Biochemist: The target is a polyketide synthase from Actinomycetes: MLKPVLRVVEAGGRTVDDPTEEALHDLLSEMNLSHRFVILERLDLEPVDQHYMQVHLNDDLSYQVEYREGSADKHYQAHVPRLHEVFGPEESTAKVMMDWAHDRQGWREALPWTPMPFQ

The starting antibody Fv is: VH: QVQLVQSGAEVKKPGSSVKVSCKASGYTFTTDKMSWVRQAPGQGLEYLGIIIPSNGETNYNEKFKGRVTITADKSTSTAYMELSSLRSEDTAVYYCAREADDGYPLGTEDPVWGQGTMVTVSS VL: DVVMTQSPLSLPVTLGQPASISCRSSQSLLDNNGFTSLYWFQQRPGQSPRRLIYKVSNRDSGVPDRFSGSGSGTDFTLKISRVEAEDVGVYYCMQSIQSPRTFGQGTKLEIK

The predicted pose of the binder on its target:
């Protein structure tokens, strides 16, 4: 039985099971001010729905990237600025997301992660 | 279905304490934050504080520091807010809320508020 | 504490017409990560509050597209493009840039 281990959910409700890095890149590049987020979930981890990395498109077209490791006290954020008028951060962000999803090295150092403020 | 069900209305005398319960169902209680907000009759909303049930960590509005205690019982999926040294101006509806601050995945992190608990403080 | 000031406090509106609610903060709500921590809530008569808009302009699931939020820094607006009878209630802005979270005074929207 094939069960997906990853799922992408995007604004508007479309899902993609076990996405490739290319599929993630395409989903990120399709975000716009009406469809602002892409969420990559790890379906193989407990508690369910508590292991994900989310990308949110800001009004200035930068990204807020967040990851959650099981509960609200293990939730981190990073800002990814838009440094180029034509090319956004889609490729580098898709790589971070896939490295996170597969427990590869480097994703923790790739972005300036800070804990989400608790208040 | 995510649901927060609060304890019933209370009538209290000045100087006493009240403890309002908030029972969660339809999601994993320990994974998310829970906040408490009150609303005096005919007035706006006022934040009391927040708890992370998984580790019990709290952050309180300084206005209520020393009088408010927020706790969580993981075994019953129930949060509690206790307000001591009650005064007439504490008369309000008290709400618990599971708030999604950051766009959690659909279906499990929807913002949900309890039905409210009226606390009346009268002499 | 960050003070949130709403105007108007009372907003009678004709069905089908637009409505606009202003919210001003006593300090910038822009954080170091480029997010602006401004939220809008609706409280219908006799009901608990419901979040409509998070982070200035993002509608929550199930919120009609006639609701839109805008603004930056210290000045924010909630707009309803065509008011319907179900929109009656009190609308609150809230900031989450600093503890404690604080709400505006509320704007009561009524059908005239």
């Amino acid at each position: 039985m094939l069960k997906p281990v990853l799922r992408v959910v995007e604004a508007g409700g479309r899902t993609v099971d076990d996405p490739t890095e290319e599929a993630l890149h395409d989903l990120l590049s399709e975000m716009n001010l009406s469809h602002r987020f892409v969420i990559l979930e790890r379906l193989d981890l407990e508690p369910v729905d508590q292991h994900y990395m989310q990308v949110h498109l800001n009004d200035d077209l930068s990204y807020q990237v967040e990851y959650r490791e099981g509960s609200a006290d293990k939730h981190y954020q990073a800002h990814v600025p838009r440094l180029h008028e034509v090319f956004g951060p889609e490729e580098s962000t898709a790589k971070v997301m896939m490295d996170w999803a597969h427990d590869r090295q480097g994703w923790r150092e790739a972005l300036p992660w800070t804990p989400m403020p608790f208040q | 279905q995510v649901q927060l069900v609060q304890s019933g209305a209370e009538v209290k005398k000045p100087g006493s304490s009240v403890k309002v319960s908030c029972k969660a169902s339809g999601y994993t209680f320990t994974t998310d934050k829970m906040s408490w907000v009150r609303q005096a009759p005919g007035q706006g909303l006022e934040y009391l504080g927040i708890i992370i049930p998984s580790n019990g960590e709290t952050n309180y509005n300084e206005k209520f520091k020393g009088r408010v205690t927020i706790t969580a019982d993981k075994s019953t999926s129930t949060a509690y807010m206790e307000l001591s040294s009650l005064r007439s101006e504490d008369t309000a509806v008290y709400y618990c809320a599971r708030e999604a601050d950051d766009g959690y995945p659909l279906g499990t992190e929807d913002p949900v508020w309890g039905q409210g608990t009226m606390v009346t403080v009268s002499s | 504490d960050v003070v949130m000031t709403q105007s108007p406090l009372s907003l009678p509106v004709t069905l089908g017409q637009p409505a606009s609610i202003s919210c001003r903060s006593s300090q910038s709500l822009l954080d170091n990560n480029g997010f602006t921590s401004l939220y809008w809530f609706q409280q219908r008569p006799g009901q608990s509050p419901r979040r409509l808009i998070y982070k200035v302009s993002n509608r929550d699931s199930g919120v009609p597209d006639r609701f839109s939020g805008s603004g930056s820094g210290t000045d924010f607006t909630l707009k309803i493009s065509r008011v319907e009878a179900e929109d009656v209630g009190v609308y609150y802005c809230m900031q989450s840039i600093q503890s404690p979270r604080t709400f505006g005074q509320g704007t009561k929207l009524e059908i005239k």

Structural biologist: All structures and outcomes here are computed, and none has been confirmed by experiment.

Biochemist: Numbering each chain sequentially, what does heavy-chain D32T/I51R with light-chain S57A do?

Structural biologist: Heavy-chain Asp32 forms a salt bridge with target Arg68, while the other two only graze the target. The prediction is about level, so the parent sequence stays. Thr32 gives up the bridge, which seems dispensable here.

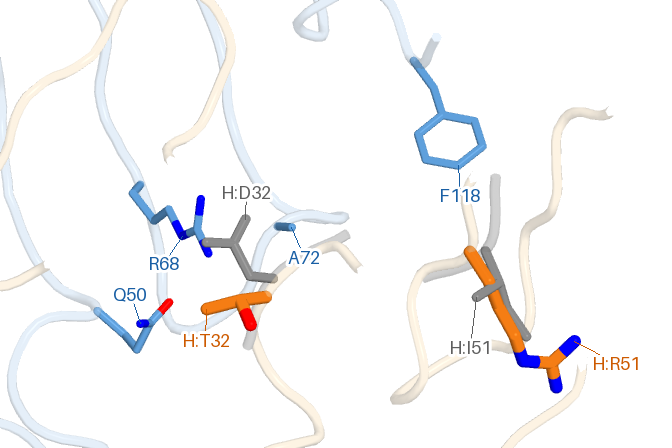
Heavy-chain D32T/I51R near target Arg68 and Phe118, with old side chains gray, new ones orange and target residues blue. The close-ups each come from a single predicted structure, whose polar contacts are dashed; the text follows the consensus of the predictions, so the two can differ.

Biochemist: What about heavy-chain G103F?

Structural biologist: Gly103 just brushes target Ile39 and Gln54. The swap is computed to be favorable and enters the parent sequence. Phe103 rests against target Phe37 and His56, probably covering surface that glycine leaves exposed.

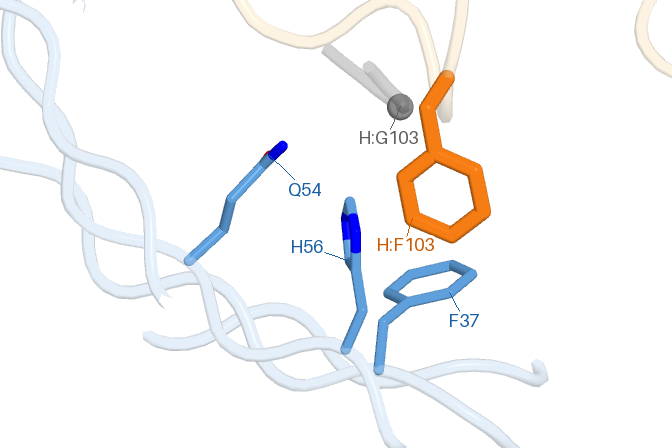
Heavy-chain G103F with target Phe37, Gln54 and His56.

Biochemist: And heavy-chain D32Q/N59L/F103N?

Structural biologist: Asp32 pairs with target Arg68, Asn59 touches Gln119, and Phe103 has those aromatic contacts. This variant comes out ahead in the prediction, and all three swaps carry forward. Gln32 loses the salt bridge, Leu59 meets target Phe118 and Gln119, and Asn103 touches target Glu66 while its backbone hydrogen-bonds to Gln54. No single swap can take the credit.

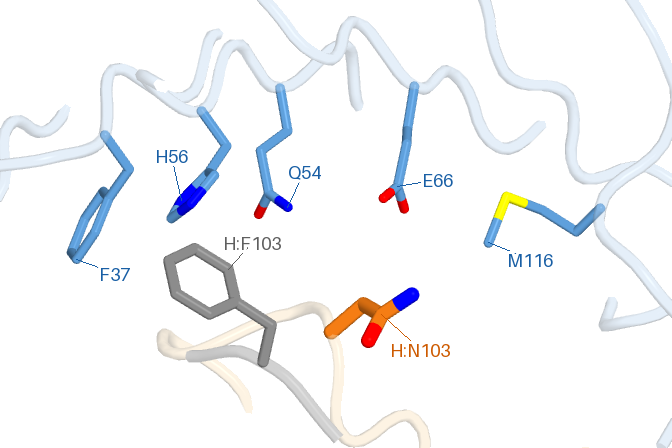
Heavy-chain F103N with target Phe37, Gln54, His56 and Glu66.

Biochemist: How does heavy-chain Y104R fare?

Structural biologist: Tyr104 lies against target Ile39 and Tyr52. Arginine outperforms it in silico and is kept. It still touches Tyr52, and adds a salt bridge to target Glu41 and a hydrogen bond to the Asp49 backbone. A long, positive side chain seems to suit this acidic patch.

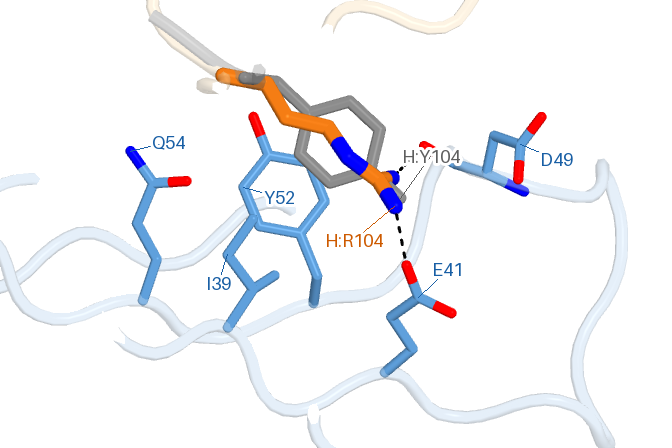
Heavy-chain Y104R with target Glu41, Asp49 and Tyr52.

Biochemist: And heavy-chain R104F?

Structural biologist: Arg104 has those links to target Glu41, Asp49 and Tyr52. Phenylalanine comes out far behind in the prediction, so arginine stays. The ring settles against target Gln54 and loses all three contacts, which suggests that bulk cannot replace charge and hydrogen bonding here.

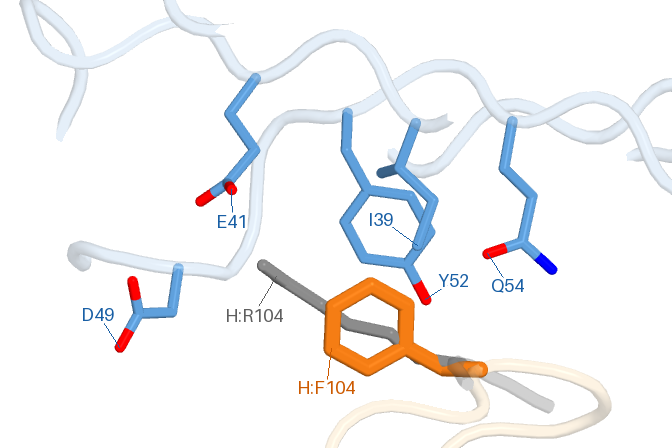
Heavy-chain R104F with target Glu41, Tyr52 and Gln54.

Biochemist: What happens with heavy-chain N103K plus light-chain N33S/F35V?

Structural biologist: Heavy-chain Asn103 contacts target Gln54 and His75, while light-chain Asn33 bonds to target Gln77 and Phe35 touches His56. The combination is computed to be strongly unfavorable and is dropped. Lys103 bridges to target Glu41 and Asp49, Ser33 bonds to target Gln64, and Val35 makes no lasting contact. Heavy-chain Asp101 loses contacts with target Tyr52 and Arg68, so a shifted loop may cost more than the new bridges supply.

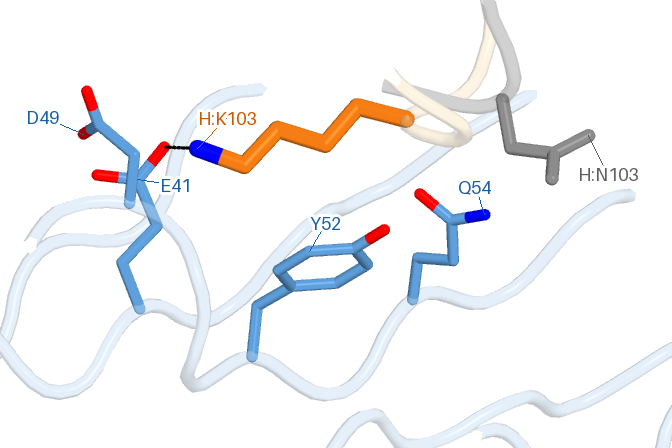
Heavy-chain N103K near target Glu41 and Asp49, with the old binder overlaid on the new pose.

Biochemist: What does heavy-chain P105L do?

Structural biologist: Pro105 sits on target Phe37 and Ile39. This variant outperforms in silico and becomes the parent sequence. Leu105 nestles against target Phe37, Gln54 and His56, and its backbone bonds to Gln54. Replacing proline frees a backbone NH and relaxes the loop's geometry, which may allow that fit.

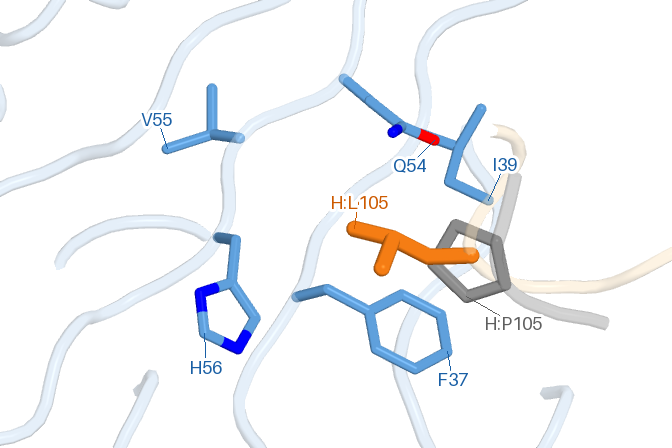
Heavy-chain P105L with target Phe37, Gln54 and His56.

Biochemist: And heavy-chain S54T/E57I with light-chain S96T?

Structural biologist: Heavy-chain Ser54 bonds to target Asp73, Glu57 touches target Phe118, and the light-chain Ser96 backbone bonds to target Gln119. The computed result hardly moves, so nothing is kept. Both heavy-chain contacts persist, while light-chain positions 96 and 97 lose their bonds to Gln119 without evident net cost.

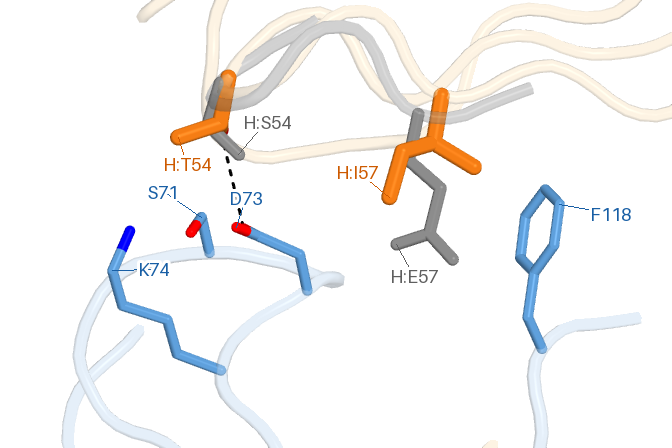
Heavy-chain S54T/E57I with target Asp73 and Phe118.

Biochemist: How about heavy-chain I52L/N103F with light-chain S96G?

Structural biologist: On the target, Ile52 meets Asp73 and Phe118, Asn103 meets Gln54 and His75, and Ser96 bonds to Gln119. The variant underperforms badly in silico and is set aside. Leu52 and Phe103 keep those partners, but Gly96 disengages and heavy-chain Asp101 lies less closely against target Arg68. These changes don't clearly explain so large a drop.

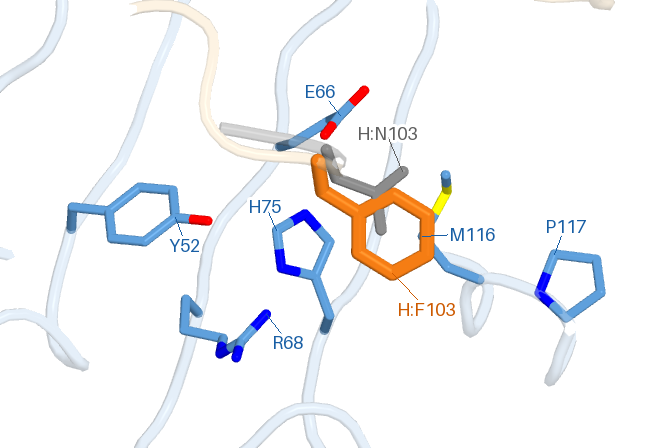
Heavy-chain N103F with target His75 and Met116.

Biochemist: What comes of heavy-chain T30S/T31H/S54H?

Structural biologist: Thr30 skims target Ser71, and Ser54 bonds to target Asp73. Thr31 touches target Pro47 and Gln50, with backbone bonds to Arg68 and Ala72. The prediction is roughly a tie, leaving the parent sequence unchanged. His31 keeps the Ala72 bond and gains one to target Gly70, while His54 still bonds to Asp73. New contacts may offset the bonds lost to Arg68.

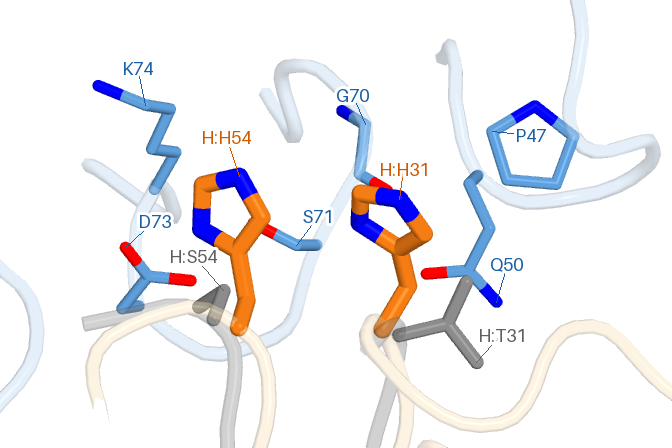
Heavy-chain T31H/S54H with target Pro47, Gly70, Ser71 and Asp73.

Biochemist: And heavy-chain T31F?

Structural biologist: Thr31 starts with the same contacts. This swap is computed to be highly unfavorable, and threonine remains. Phe31 still touches target Pro47 and Gln50, but both backbone bonds disappear, as does the contact of heavy-chain Thr28 with Pro47. The ring probably displaces the backbone in a way that the smaller, polar histidine does not.

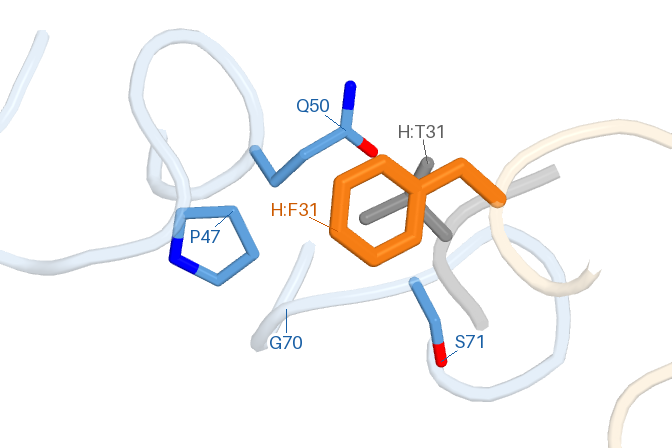
Heavy-chain T31F with target Pro47 and Gln50.

Biochemist: What about heavy-chain D101I?

Structural biologist: Asp101 hydrogen-bonds to target Tyr52 and forms a salt bridge with Arg68. The variant falls far behind in the prediction and is discarded. Isoleucine touches both residues, but its hydrocarbon side chain can make neither polar interaction, which likely explains the loss.

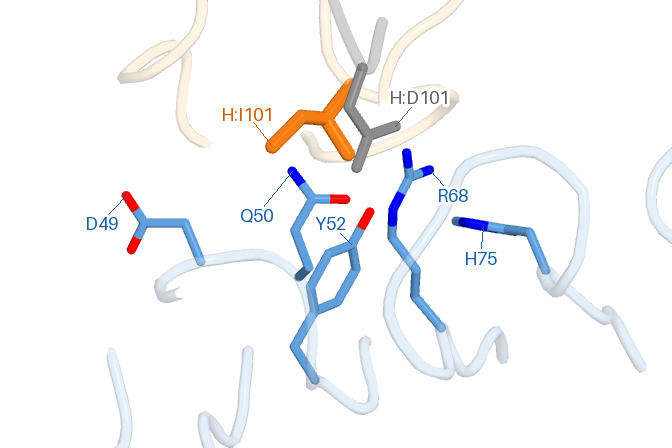
Heavy-chain D101I with target Tyr52 and Arg68.

Biochemist: How does light-chain R101T fare?

Structural biologist: Arg101 bonds to the backbone of target Gln119. The two versions perform about equally in silico, so arginine stays. Thr101 loses contact, but heavy-chain Lys33 picks up a bond to that backbone, perhaps compensating.

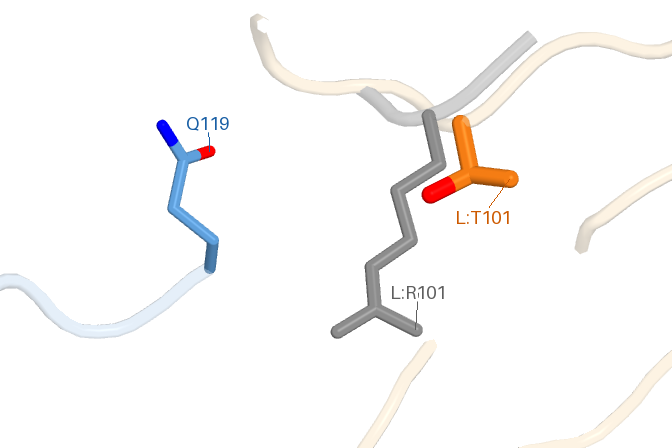
Light-chain R101T with target Gln119.

Biochemist: And heavy-chain Q32D/K33L/I50Q?

Structural biologist: In the current parent sequence, Gln32 bonds to target Arg68, while Lys33 and Ile50 lie against target Phe118. The set is computed to be very unfavorable and is not adopted. Asp32 regains its salt bridge and Leu33 still meets Phe118, but Gln50 leaves that ring. Heavy-chain Asp101 and Asn103 also lose their bonds to target Tyr52 and Gln54. Any of these losses could contribute.

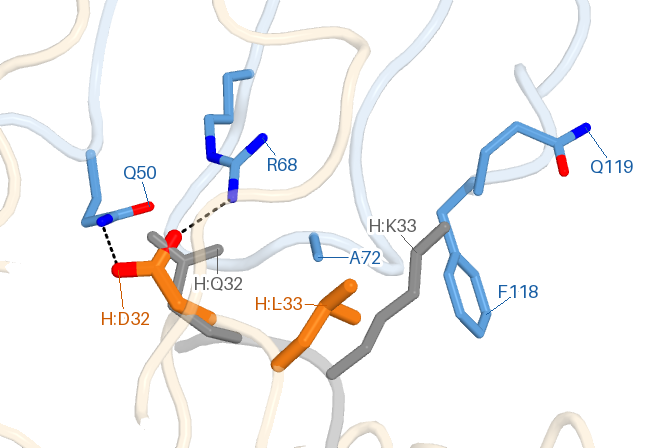
Heavy-chain Q32D/K33L with target Gln50, Arg68 and Phe118.

Biochemist: What does heavy-chain L59N do?

Structural biologist: Leu59 touches target Phe118 and Gln119. The reversion is computed to be about neutral, and leucine stays. Asn59 still reaches Phe118, suggesting that leucine is not essential in this setting.

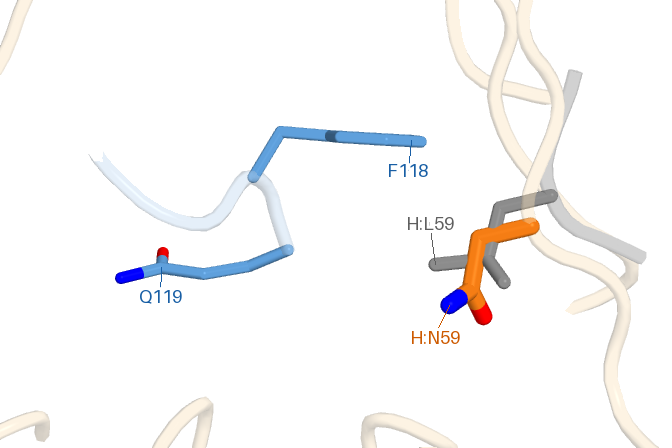
Heavy-chain L59N with target Phe118 and Gln119.

Biochemist: And heavy-chain N103S?

Structural biologist: Asn103 touches target His75 and bonds through its backbone to Gln54. Serine comes out about even in the prediction and is not taken up. It loses His75 but keeps the backbone bond, which may matter more than the side-chain contact.

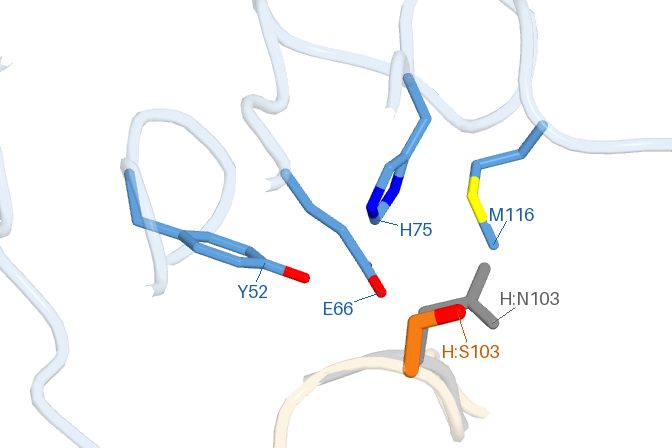
Heavy-chain N103S with target Glu66 and His75.

Biochemist: What about heavy-chain E57Q with light-chain N33Y/I97L?

Structural biologist: On the target, Glu57 touches Phe118, Asn33 contacts Gln64 and Gln77, and the Ile97 backbone bonds to Gln119. Little changes in silico, and the parent sequence stands. Each replacement keeps the same partners, which probably explains the tie.

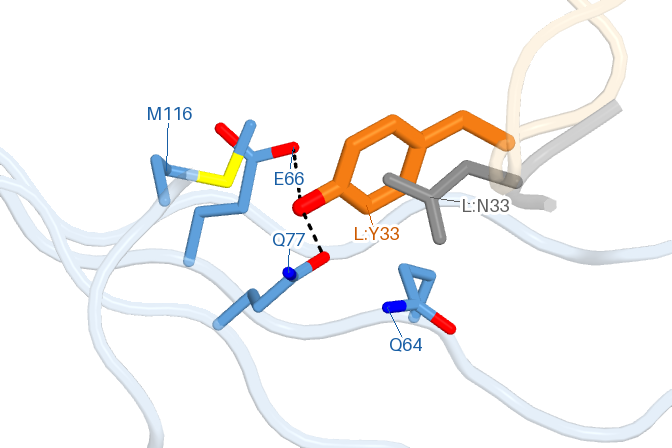
Light-chain N33Y with target Gln64 and Gln77.

Biochemist: Which design is best overall?

Structural biologist: The one carrying heavy-chain D32Q/N59L/G103N/Y104R/P105L comes out far ahead of the start in the prediction, with a confidently modelled interface. Its sequence is: VH: QVQLVQSGAEVKKPGSSVKVSCKASGYTFTTQKMSWVRQAPGQGLEYLGIIIPSNGETLYNEKFKGRVTITADKSTSTAYMELSSLRSEDTAVYYCAREADDNRLLGTEDPVWGQGTMVTVSS VL: DVVMTQSPLSLPVTLGQPASISCRSSQSLLDNNGFTSLYWFQQRPGQSPRRLIYKVSNRDSGVPDRFSGSGSGTDFTLKISRVEAEDVGVYYCMQSIQSPRTFGQGTKLEIK

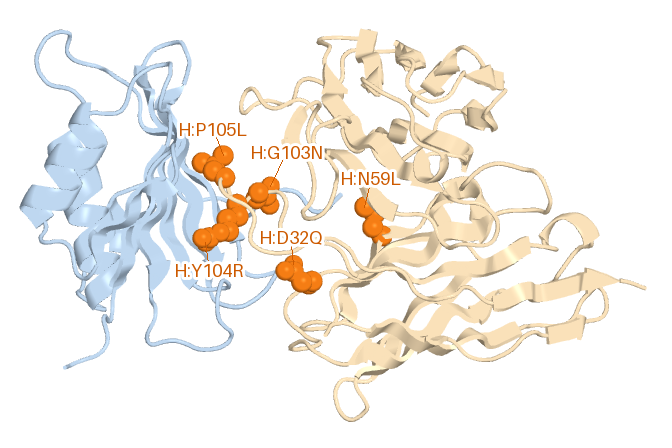
The final complex, with the target pale blue, the binder pale orange and side chains that differ from the start as orange spheres.

Biochemist: So what does this target want from a binder?

Structural biologist: The predictions favor a heavy-chain CDR3 that matches the charges on the target's strands, with Asp101 facing target Arg68 and Tyr52, and Arg104 facing target Glu41. They also favor Leu105 against target Phe37 and His56, with backbone bonds from positions 103 and 105 to target Gln54. A small polar residue, asparagine or serine, serves at 103.

Elsewhere on the heavy chain, they favor a residue at 31, such as threonine, that preserves the backbone bond to target Ala72, and possibly nonpolar cover for target Phe118 from Ile50 and Ile52. Heavy-chain 54, 57 and 59 and light-chain 101 tolerate the swaps tried. The clearest things to avoid are phenylalanine at heavy-chain 31 or 104 and isoleucine at heavy-chain 101, where nonpolar contact appears unable to make up for lost polar bonds.